A glutamate on one strand of the target lay at the centre of this site, hydrogen-bonded by two of the starting binder's loops. Around it were more acidic side chains and patches of valine, alanine and threonine. The target was a small heat shock protein, a molecular chaperone from Halovivax, and the binder was a nanobody, numbered sequentially along its chain.

Target: MAGIRDALRELPSDVFYDLLADEDAYLLVVDLPGVSATTLDVTVDAGALHVDATRELTHPDDFEYVEENRPDRRELTISLPDDADGDAVETDIDRGVLEVTIPKLDATAIDVVDEDGAT

Starting nanobody: QVQLVESGGGLVQPGGSLRLSCAASGSISKFGTKGWYRQAPGKQRELVAHITSRGRTNYADSVKGRFTISRDNAKNTVYLQMNSLKPEDTAVYYCNEATALSWRNGEPVPSAKSSWGQGTQVTVSS

In silico complex, binder last:
């Protein structure tokens, strides 16, 4: 918990996020306007989440930039909590909102489904 | 080690429907993105649909509106309802459970630790 909160607080001030948790997982929600599955790379390596996101560059044909202040690419590195199962991280992006489900190690413990009432 | 067994494939006429099932056994987690991929003769394996543990779904453009992925966590089973089948849907369909799913160059990439079923043939032919 503390490590990921510290990592998130160091993100650029124009990167908006929520961090949620239940007993089994953390949920990280990140606003990445204009990013879709086709322009997103997300990997987990060495206990860190690596996000490389590119905004789709679209504007009407008859318009030209006078000011361009939105970044077109984001590279974010976010340390996972010590109790995270980095091998079970799930990601989804929909309408420019990245959701990262970060299971806790205890919650990914293997259940044996064909034993007589034992787990 | 999770083991995945697909069922429900077969021969069907164009416009018909099939429901694929993927039953999981062995070492089961409530997390992990589950999905269906397919491989037609002479083509590479491609994503058809996936569903995260939170129920978020994603579909290939070619199947949107015709296919529906769902999961039943109590039965450790993932389903693919395939409606309005076309000859181009002919392929071997594989169930996958990724222990991590990355997105690279706009494509979902299951981790090297992901599990695959043996596949079930779907043939759409008049």
């Amino acid at each position: 918990m503390a490590g990921i909160r510290d990592a998130l607080r160091e993100l650029p001030s124009d990167v908006f996020y929520d961090l949620l948790a239940d007993e089994d997982a953390y949920l990280l929600v990140v606003d990445l306007p204009g990013v879709s599955a086709t322009t997103l790379d997300v990997t987990v390596d060495a206990g860190a989440l690596h996000v490389d996101a590119t905004r789709e560059l679209t504007h009407p044909d008859d318009f030209e930039y006078v000011e361009e202040n939105r970044p077109d690419r984001r590279e974010l590195t976010i340390s996972l909590p010590d109790d995270a199962d980095g091998d079970a991280v799930e990601t989804d992006i929909d309408r420019g909102v990245l959701e990262v489900t970060i299971p806790k190690l205890d919650a990914t413990a293997i259940d044996v489904v064909d034993e007589d009432g034992a787990t | 080690q999770v083991q995945l067994v697909e069922s429900g494939g077969g021969l069907v006429q164009p416009g018909g429907s099939l429901r694929l099932s993927c039953a999981a056994s062995g070492s089961i987690s409530k997390f992990g993105t589950k999905g269906w991929y397919r491989q037609a003769p002479g083509k590479q394996r491609e994503l058809v649909a996936h569903i995260t543990s939170r129920g978020r779904t994603n579909y290939a453009d070619s199947v949107k509106g015709r296919f529906t992925i769902s999961r039943d966590n109590a039965k450790n089973t993932v389903y693919l309802q395939m409606n309005s089948l076309k000859p181009e849907d002919t392929a071997v369909y594989y169930c996958n459970e990724a222990t991590a799913l990355s997105w690279r160059n706009g494509e979902p990439v299951p981790s090297a630790k992901s599990s695959w079923g043996q596949g079930t043939q779907v043939t759409v032919s008049s």

All structures and effects on binding here came from prediction, with nothing measured in a laboratory. Every swap was made in the binder, and each design was compared with its parent, the best design up to that point.

## Design 1

Arginine 56 to tyrosine, serine 102 to phenylalanine and arginine 104 to lysine together produced tighter predicted binding. In CDR3, Ser102 had touched only the target's Thr43, whereas the phenylalanine also covered Val42, Val44 and Val89, a nonpolar patch suited to a ring. In CDR2, Tyr56 gave up salt bridges to the target's Asp92 and Glu99 but lay against both, hydrogen-bonding to Glu99. Lys104 rested on the target's Asp41. No single swap could be credited, and all were carried forward.

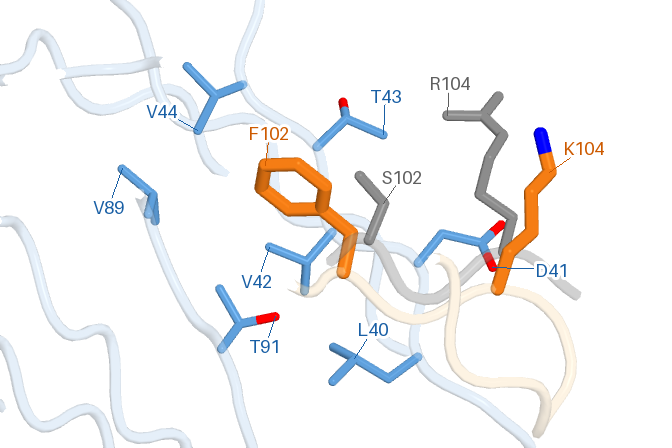
Serine 102 to phenylalanine and arginine 104 to lysine near target Asp41 to Val44, with old side chains gray, new ones orange and target residues blue. These views use one predicted model apiece and draw its polar contacts as dashes; the text counts only contacts that most of the models share.

## Design 2

Phenylalanine 31 to valine was likely a large setback for predicted binding. The CDR1 ring had nestled among the target's Asp24, Ala25, Thr101 and Pro103. With valine, the binder could not be placed reliably, perhaps because the short side chain left that space unfilled.

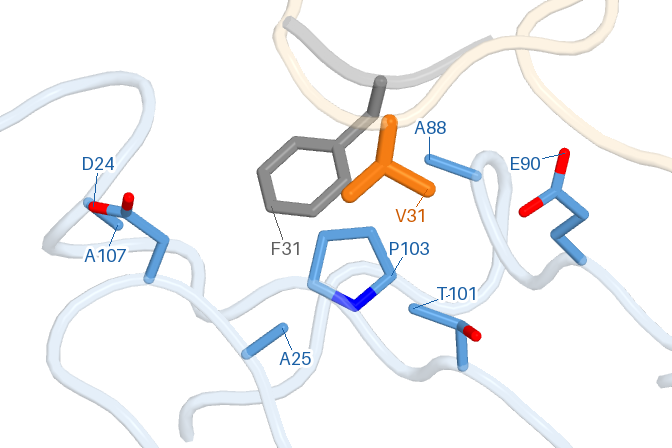
Phenylalanine 31 to valine beside target Asp24, Ala25, Thr101 and Pro103.

## Design 3

With serine 53 to phenylalanine, tyrosine 56 to arginine and threonine 99 to lysine, predicted affinity worsened sharply. Arg56 formed salt bridges to the target's Asp92, Asp94 and Glu99. However, Phe53 lacked the serine's side-chain hydrogen bond to target Glu90, and Lys99 lost the threonine's bond to the target's Asp87 backbone. Added charge pairing evidently did not compensate.

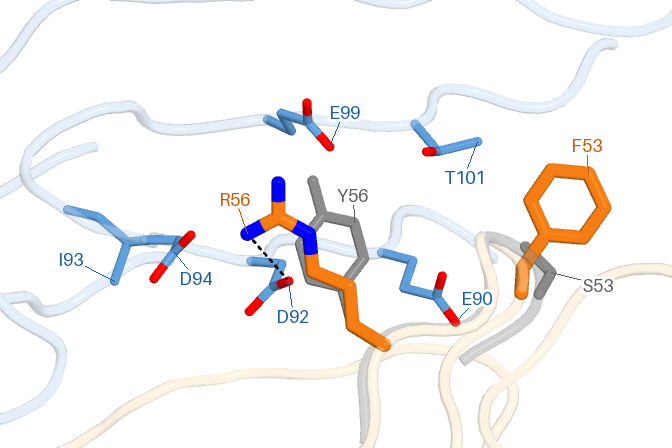
Tyrosine 56 to arginine and serine 53 to phenylalanine near target Glu90, Asp92, Asp94 and Glu99.

## Design 4

The call for lysine 30 to histidine with asparagine 105 to tyrosine was that predicted binding went up. His30 lost the salt bridge to the target's Asp24. Where Asn105 had offered a backbone hydrogen bond to target Asp41, Tyr105 lay along Thr39, Leu40 and Asp41 and paired backbones with Leu40. That broader contact plausibly outweighed the loss, and this became the parent.

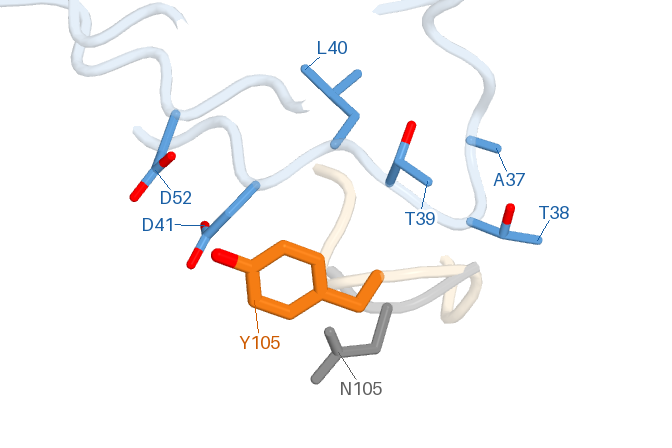
Asparagine 105 to tyrosine alongside target Thr39, Leu40 and Asp41.

## Design 5

As I read the prediction, arginine 54 to glutamine with tyrosine 56 to serine was a heavy loss for binding. Arg54 had leaned on the target's Leu27 and formed a salt bridge with Glu99, which Tyr56 also hydrogen-bonded. No dependable complex emerged, possibly because both replacements were shorter and neither supplied a positive charge.

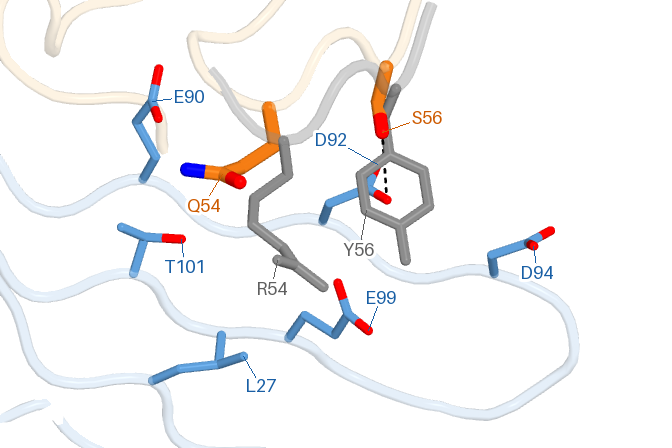
Tyrosine 56 to serine and arginine 54 to glutamine near target Leu27, Asp92 and Glu99.

## Design 6

The predicted consequence of glycine 32 to lysine, serine 53 to glycine and phenylalanine 102 to serine was greatly weakened binding. These swaps added bulk near the target's Glu90, removed a hydroxyl bonded to it, and took the ring off the valine patch. The binder's position became uncertain, and any of them might have been responsible.

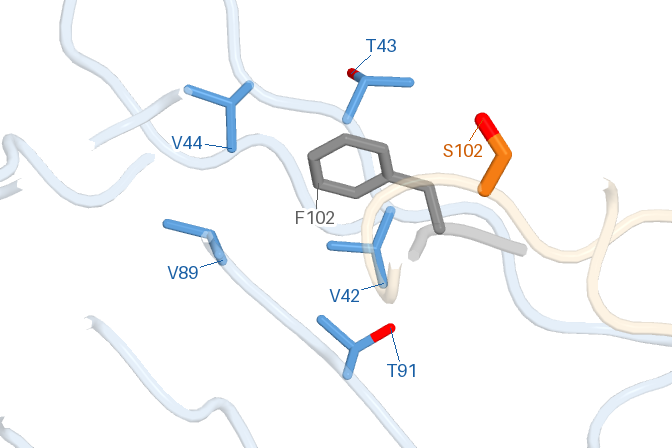
Phenylalanine 102 to serine at target Val42, Thr43, Val44, Val89 and Thr91.

## Design 7

Tryptophan 103 to tyrosine with tyrosine 105 to asparagine produced much looser modelled binding than the parent's. Tyr103 still paired backbones with the target's Val42 but lost the tryptophan's hydrogen bond to the Thr91 backbone. Asn105 merely grazed target Asp41, and the binder's Gly106 lost its backbone bond to target Ala37. This stretch of CDR3 seemed to have loosened.

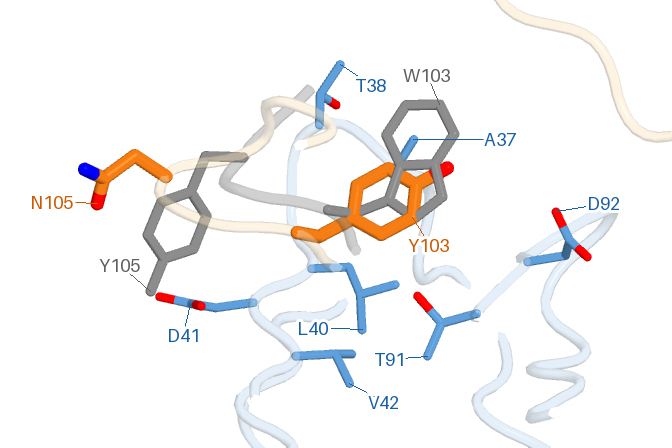
Tryptophan 103 to tyrosine and tyrosine 105 to asparagine near target Ala37, Asp41, Val42 and Thr91.

## Design 8

Histidine 30 to lysine was likely an improvement in predicted binding. Histidine had made no lasting contact, while the longer, positively charged lysine restored the salt bridge to the target's Asp24. This became the parent, and it implied that the gain in design 4 had come from Tyr105.

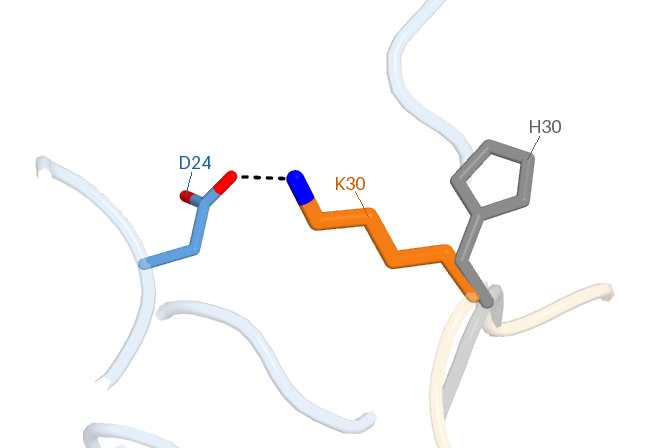
Histidine 30 to lysine beside target Asp24.

## Design 9

For phenylalanine 31 to tryptophan, computed affinity worsened. The indole kept the contacts with the target's Asp24, Ala25, Thr101 and Pro103 and added a hydrogen bond to the Ala107 backbone, so contacts alone did not explain the decline. Taken with the valine result, it suggested that phenylalanine was about the size this spot could accommodate.

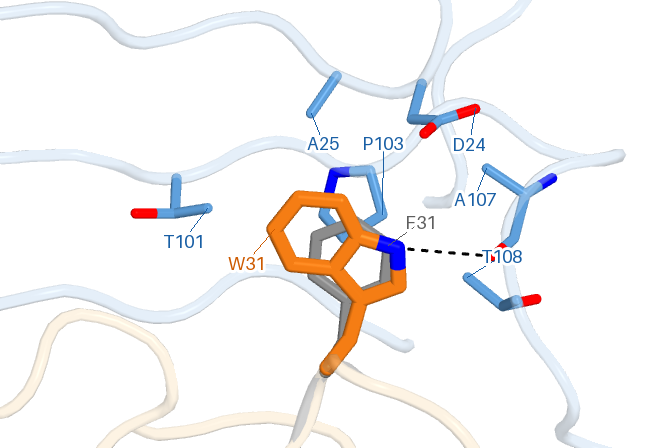
Phenylalanine 31 to tryptophan among target Asp24, Ala25, Pro103 and Ala107.

## Design 10

For threonine 99 to asparagine, tryptophan 103 to tyrosine and alanine 112 to serine, the call was that predicted binding fell steeply. Asn99 kept the hydrogen bond to the target's Asp87 backbone but no longer rested on Ala88. Tyr103 again lacked the bond to target Thr91, and the binder's Phe102 lost touch with that threonine too. Position 112 made no stable contact either way.

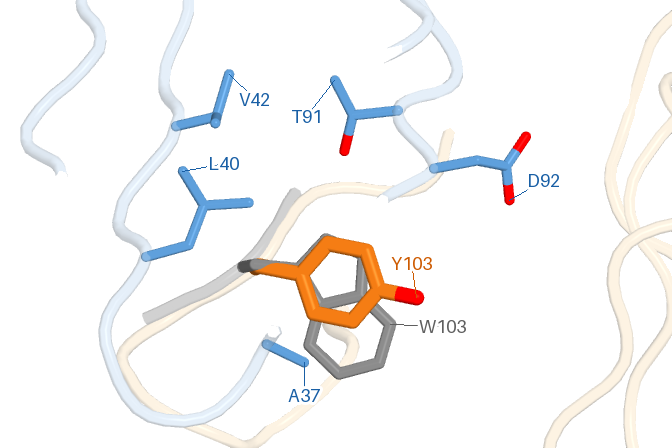
Tryptophan 103 to tyrosine near target Ala37, Leu40, Val42 and Thr91.

## Design 11

To my eye, tryptophan 103 to tyrosine with alanine 112 to serine was a major loss for predicted binding, even with the binder's Thr99 intact. Tyr103 kept its contact with the target's Ala37 and its backbone bond to Val42, but left Thr91 entirely. Since Ser112 had no persistent target contact, losing the broad indole and its hydrogen bond was the likelier cause, although that swap was never tested alone.

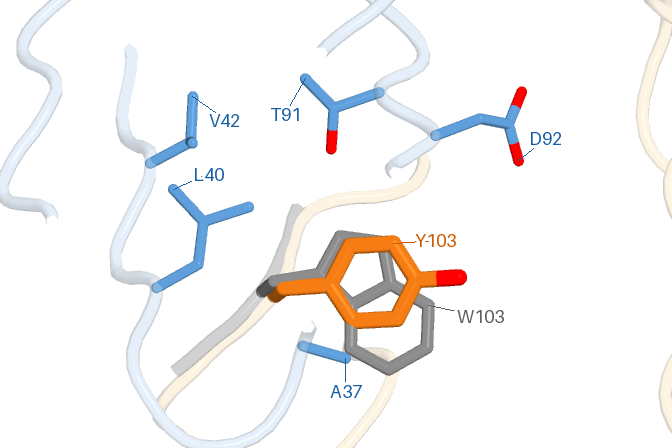
Tryptophan 103 to tyrosine between target Ala37, Val42 and Thr91.

## Design 12

The consequence of tyrosine 56 to arginine, lysine 104 to arginine and tyrosine 105 to arginine was a severe weakening of predicted binding. Arg56 formed a salt bridge with the target's Glu99, and Arg105 with Asp41 and Asp52, while Arg104 scarcely engaged. Meanwhile, the binder's Thr99, Leu101 and Phe102 lost contact with target Ala88, Glu90 and Thr91, respectively. Close fit may have mattered more than exposed ion pairs, which compete with water.

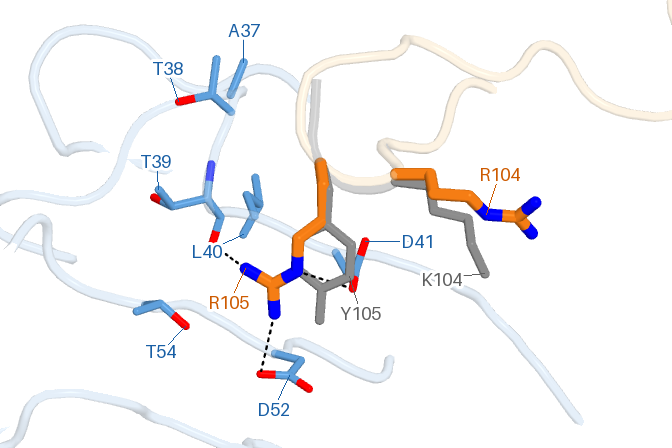
Tyrosine 105 to arginine and lysine 104 to arginine near target Leu40, Asp41 and Asp52.

## Design 13

Threonine 33 to asparagine with tyrosine 56 to alanine produced far looser predicted binding. Thr33 had hydrogen-bonded to the target's Glu90 through both backbone and side chain, but asparagine hardly reached it. Ala56 only brushed target Asp92, leaving Asp94 and Glu99 uncovered. Either loss could have mattered.

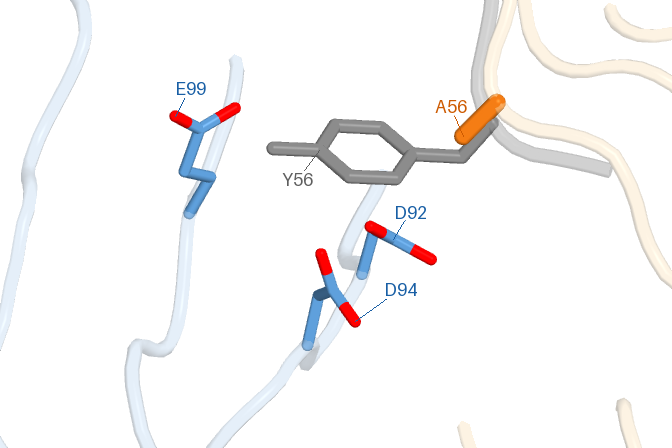
Tyrosine 56 to alanine facing target Asp92, Asp94 and Glu99.

## Design 14

Serine 53 to tyrosine, phenylalanine 102 to leucine and tyrosine 105 to asparagine were likely a serious setback for modelled binding. Tyr53 touched the target's Thr101 but lost the side-chain bond to Glu90. Leu102 reached only target Val42 and Thr43, suggesting that a smaller nonpolar group could not span the patch. Asn105 was left with a backbone bond to target Asp41.

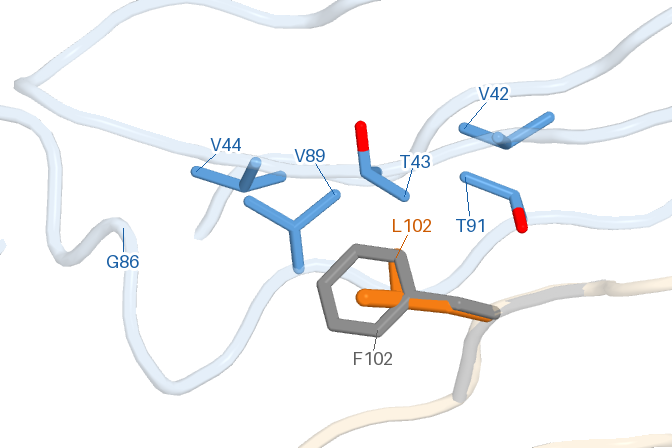
Phenylalanine 102 to leucine over target Val42, Thr43, Val44 and Val89.

## Design 15

After phenylalanine 102 to methionine and glycine 106 to proline, predicted affinity worsened greatly, and the model found no trustworthy arrangement. Methionine lacked the flat ring that had covered the target's valines. Proline, having no backbone NH and little flexibility, may have disrupted the glycine's bond to target Ala37.

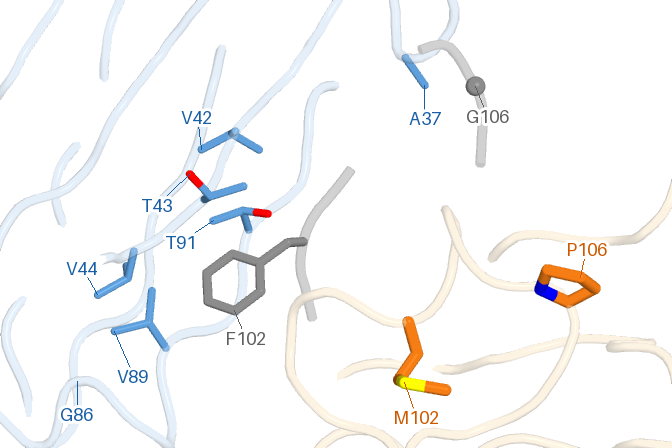
Phenylalanine 102 to methionine and glycine 106 to proline, overlaid on the parent's pose near target Ala37, Val42 and Val89.

## Design 16

The call for glycine 32 to serine, threonine 33 to aspartate and glycine 106 to leucine was that expected binding dropped sharply. No reliable pose was available to inspect. Asp33 might have repelled the target's Glu90, and replacing either glycine could have strained its loop.

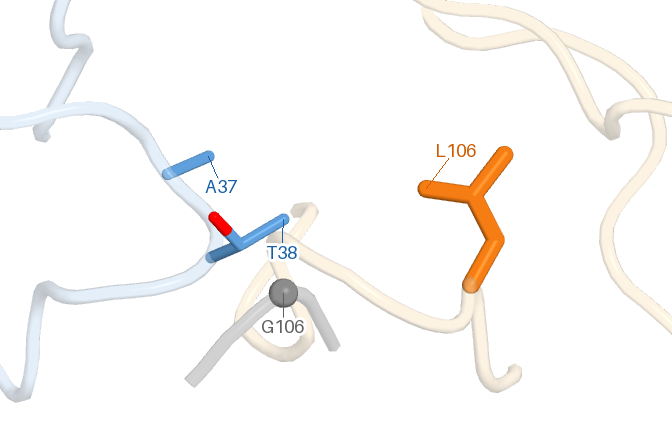
Glycine 106 to leucine, overlaid on the parent's pose beside target Ala37 and Thr38.

## Design 17

The way I saw it, isoleucine 28 to tyrosine was a loss for predicted binding. Neither side chain made a sustained target contact, so the interface offered no explanation. An indirect effect on the shape of CDR1 was possible.

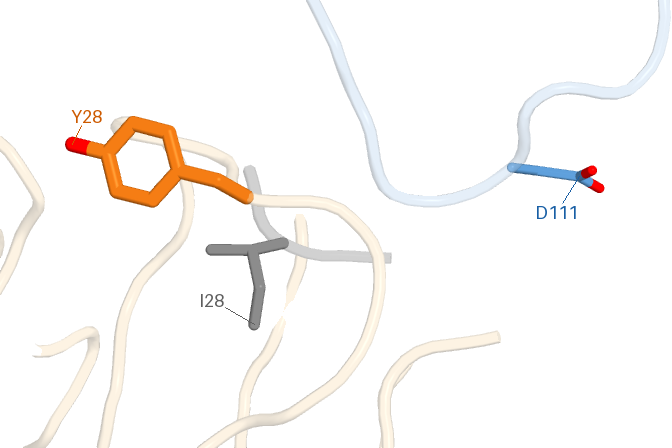
Isoleucine 28 to tyrosine with target Asp111.

## Design 18

The computed consequence of glycine 32 to proline, alanine 100 to valine and glycine 106 to aspartate was much weaker binding, with the placement left in doubt. The original small residues had sat by the target's Glu90, Ala88 and Ala37, respectively. Crowding or backbone strain was plausible, but the swaps could not be separated.

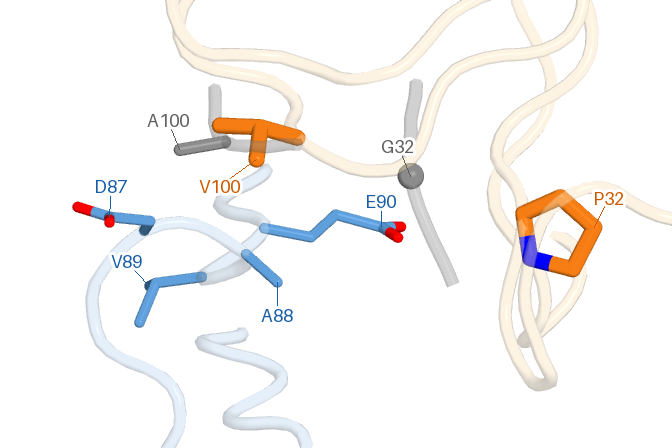
Alanine 100 to valine and glycine 32 to proline near target Asp87 to Glu90.

## What the target wanted

Design 8 was the best overall, with a confidently modelled interface and far better predicted binding than the start. It carried Tyr56, Phe102, Lys104 and Tyr105.

Final nanobody: QVQLVESGGGLVQPGGSLRLSCAASGSISKFGTKGWYRQAPGKQRELVAHITSRGYTNYADSVKGRFTISRDNAKNTVYLQMNSLKPEDTAVYYCNEATALFWKYGEPVPSAKSSWGQGTQVTVSS

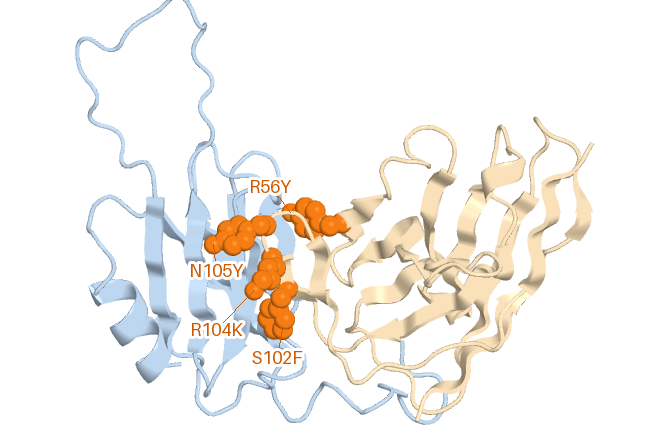
The whole final complex, with the target pale blue, the binder pale orange and side chains differing from the start as orange spheres.

The predictions favored an aromatic CDR3: Phe102 over the target's valines, Trp103 reaching Ala37, Val42 and Thr91, and Tyr105 along Thr39 to Asp41. Backbone bonds from the binder's Leu101, Trp103, Tyr105 and Gly106 held that loop against the target. Elsewhere they favored the binder's Phe31 against target Ala25 and Pro103, small hydroxyl side chains at 33 and 53 for target Glu90, and Tyr56 across target Asp92, Asp94 and Glu99. Positive charge suited binder positions 30 and 54, opposite target Asp24 and Glu99.

The predictions argued against resizing the binder's Phe31 or replacing its Ile28 with tyrosine. On evidence from combined swaps only, they also discouraged replacing its Gly32, Thr99 or Gly106, shrinking the interface rings, or trading those rings for arginine simply because the target was acidic.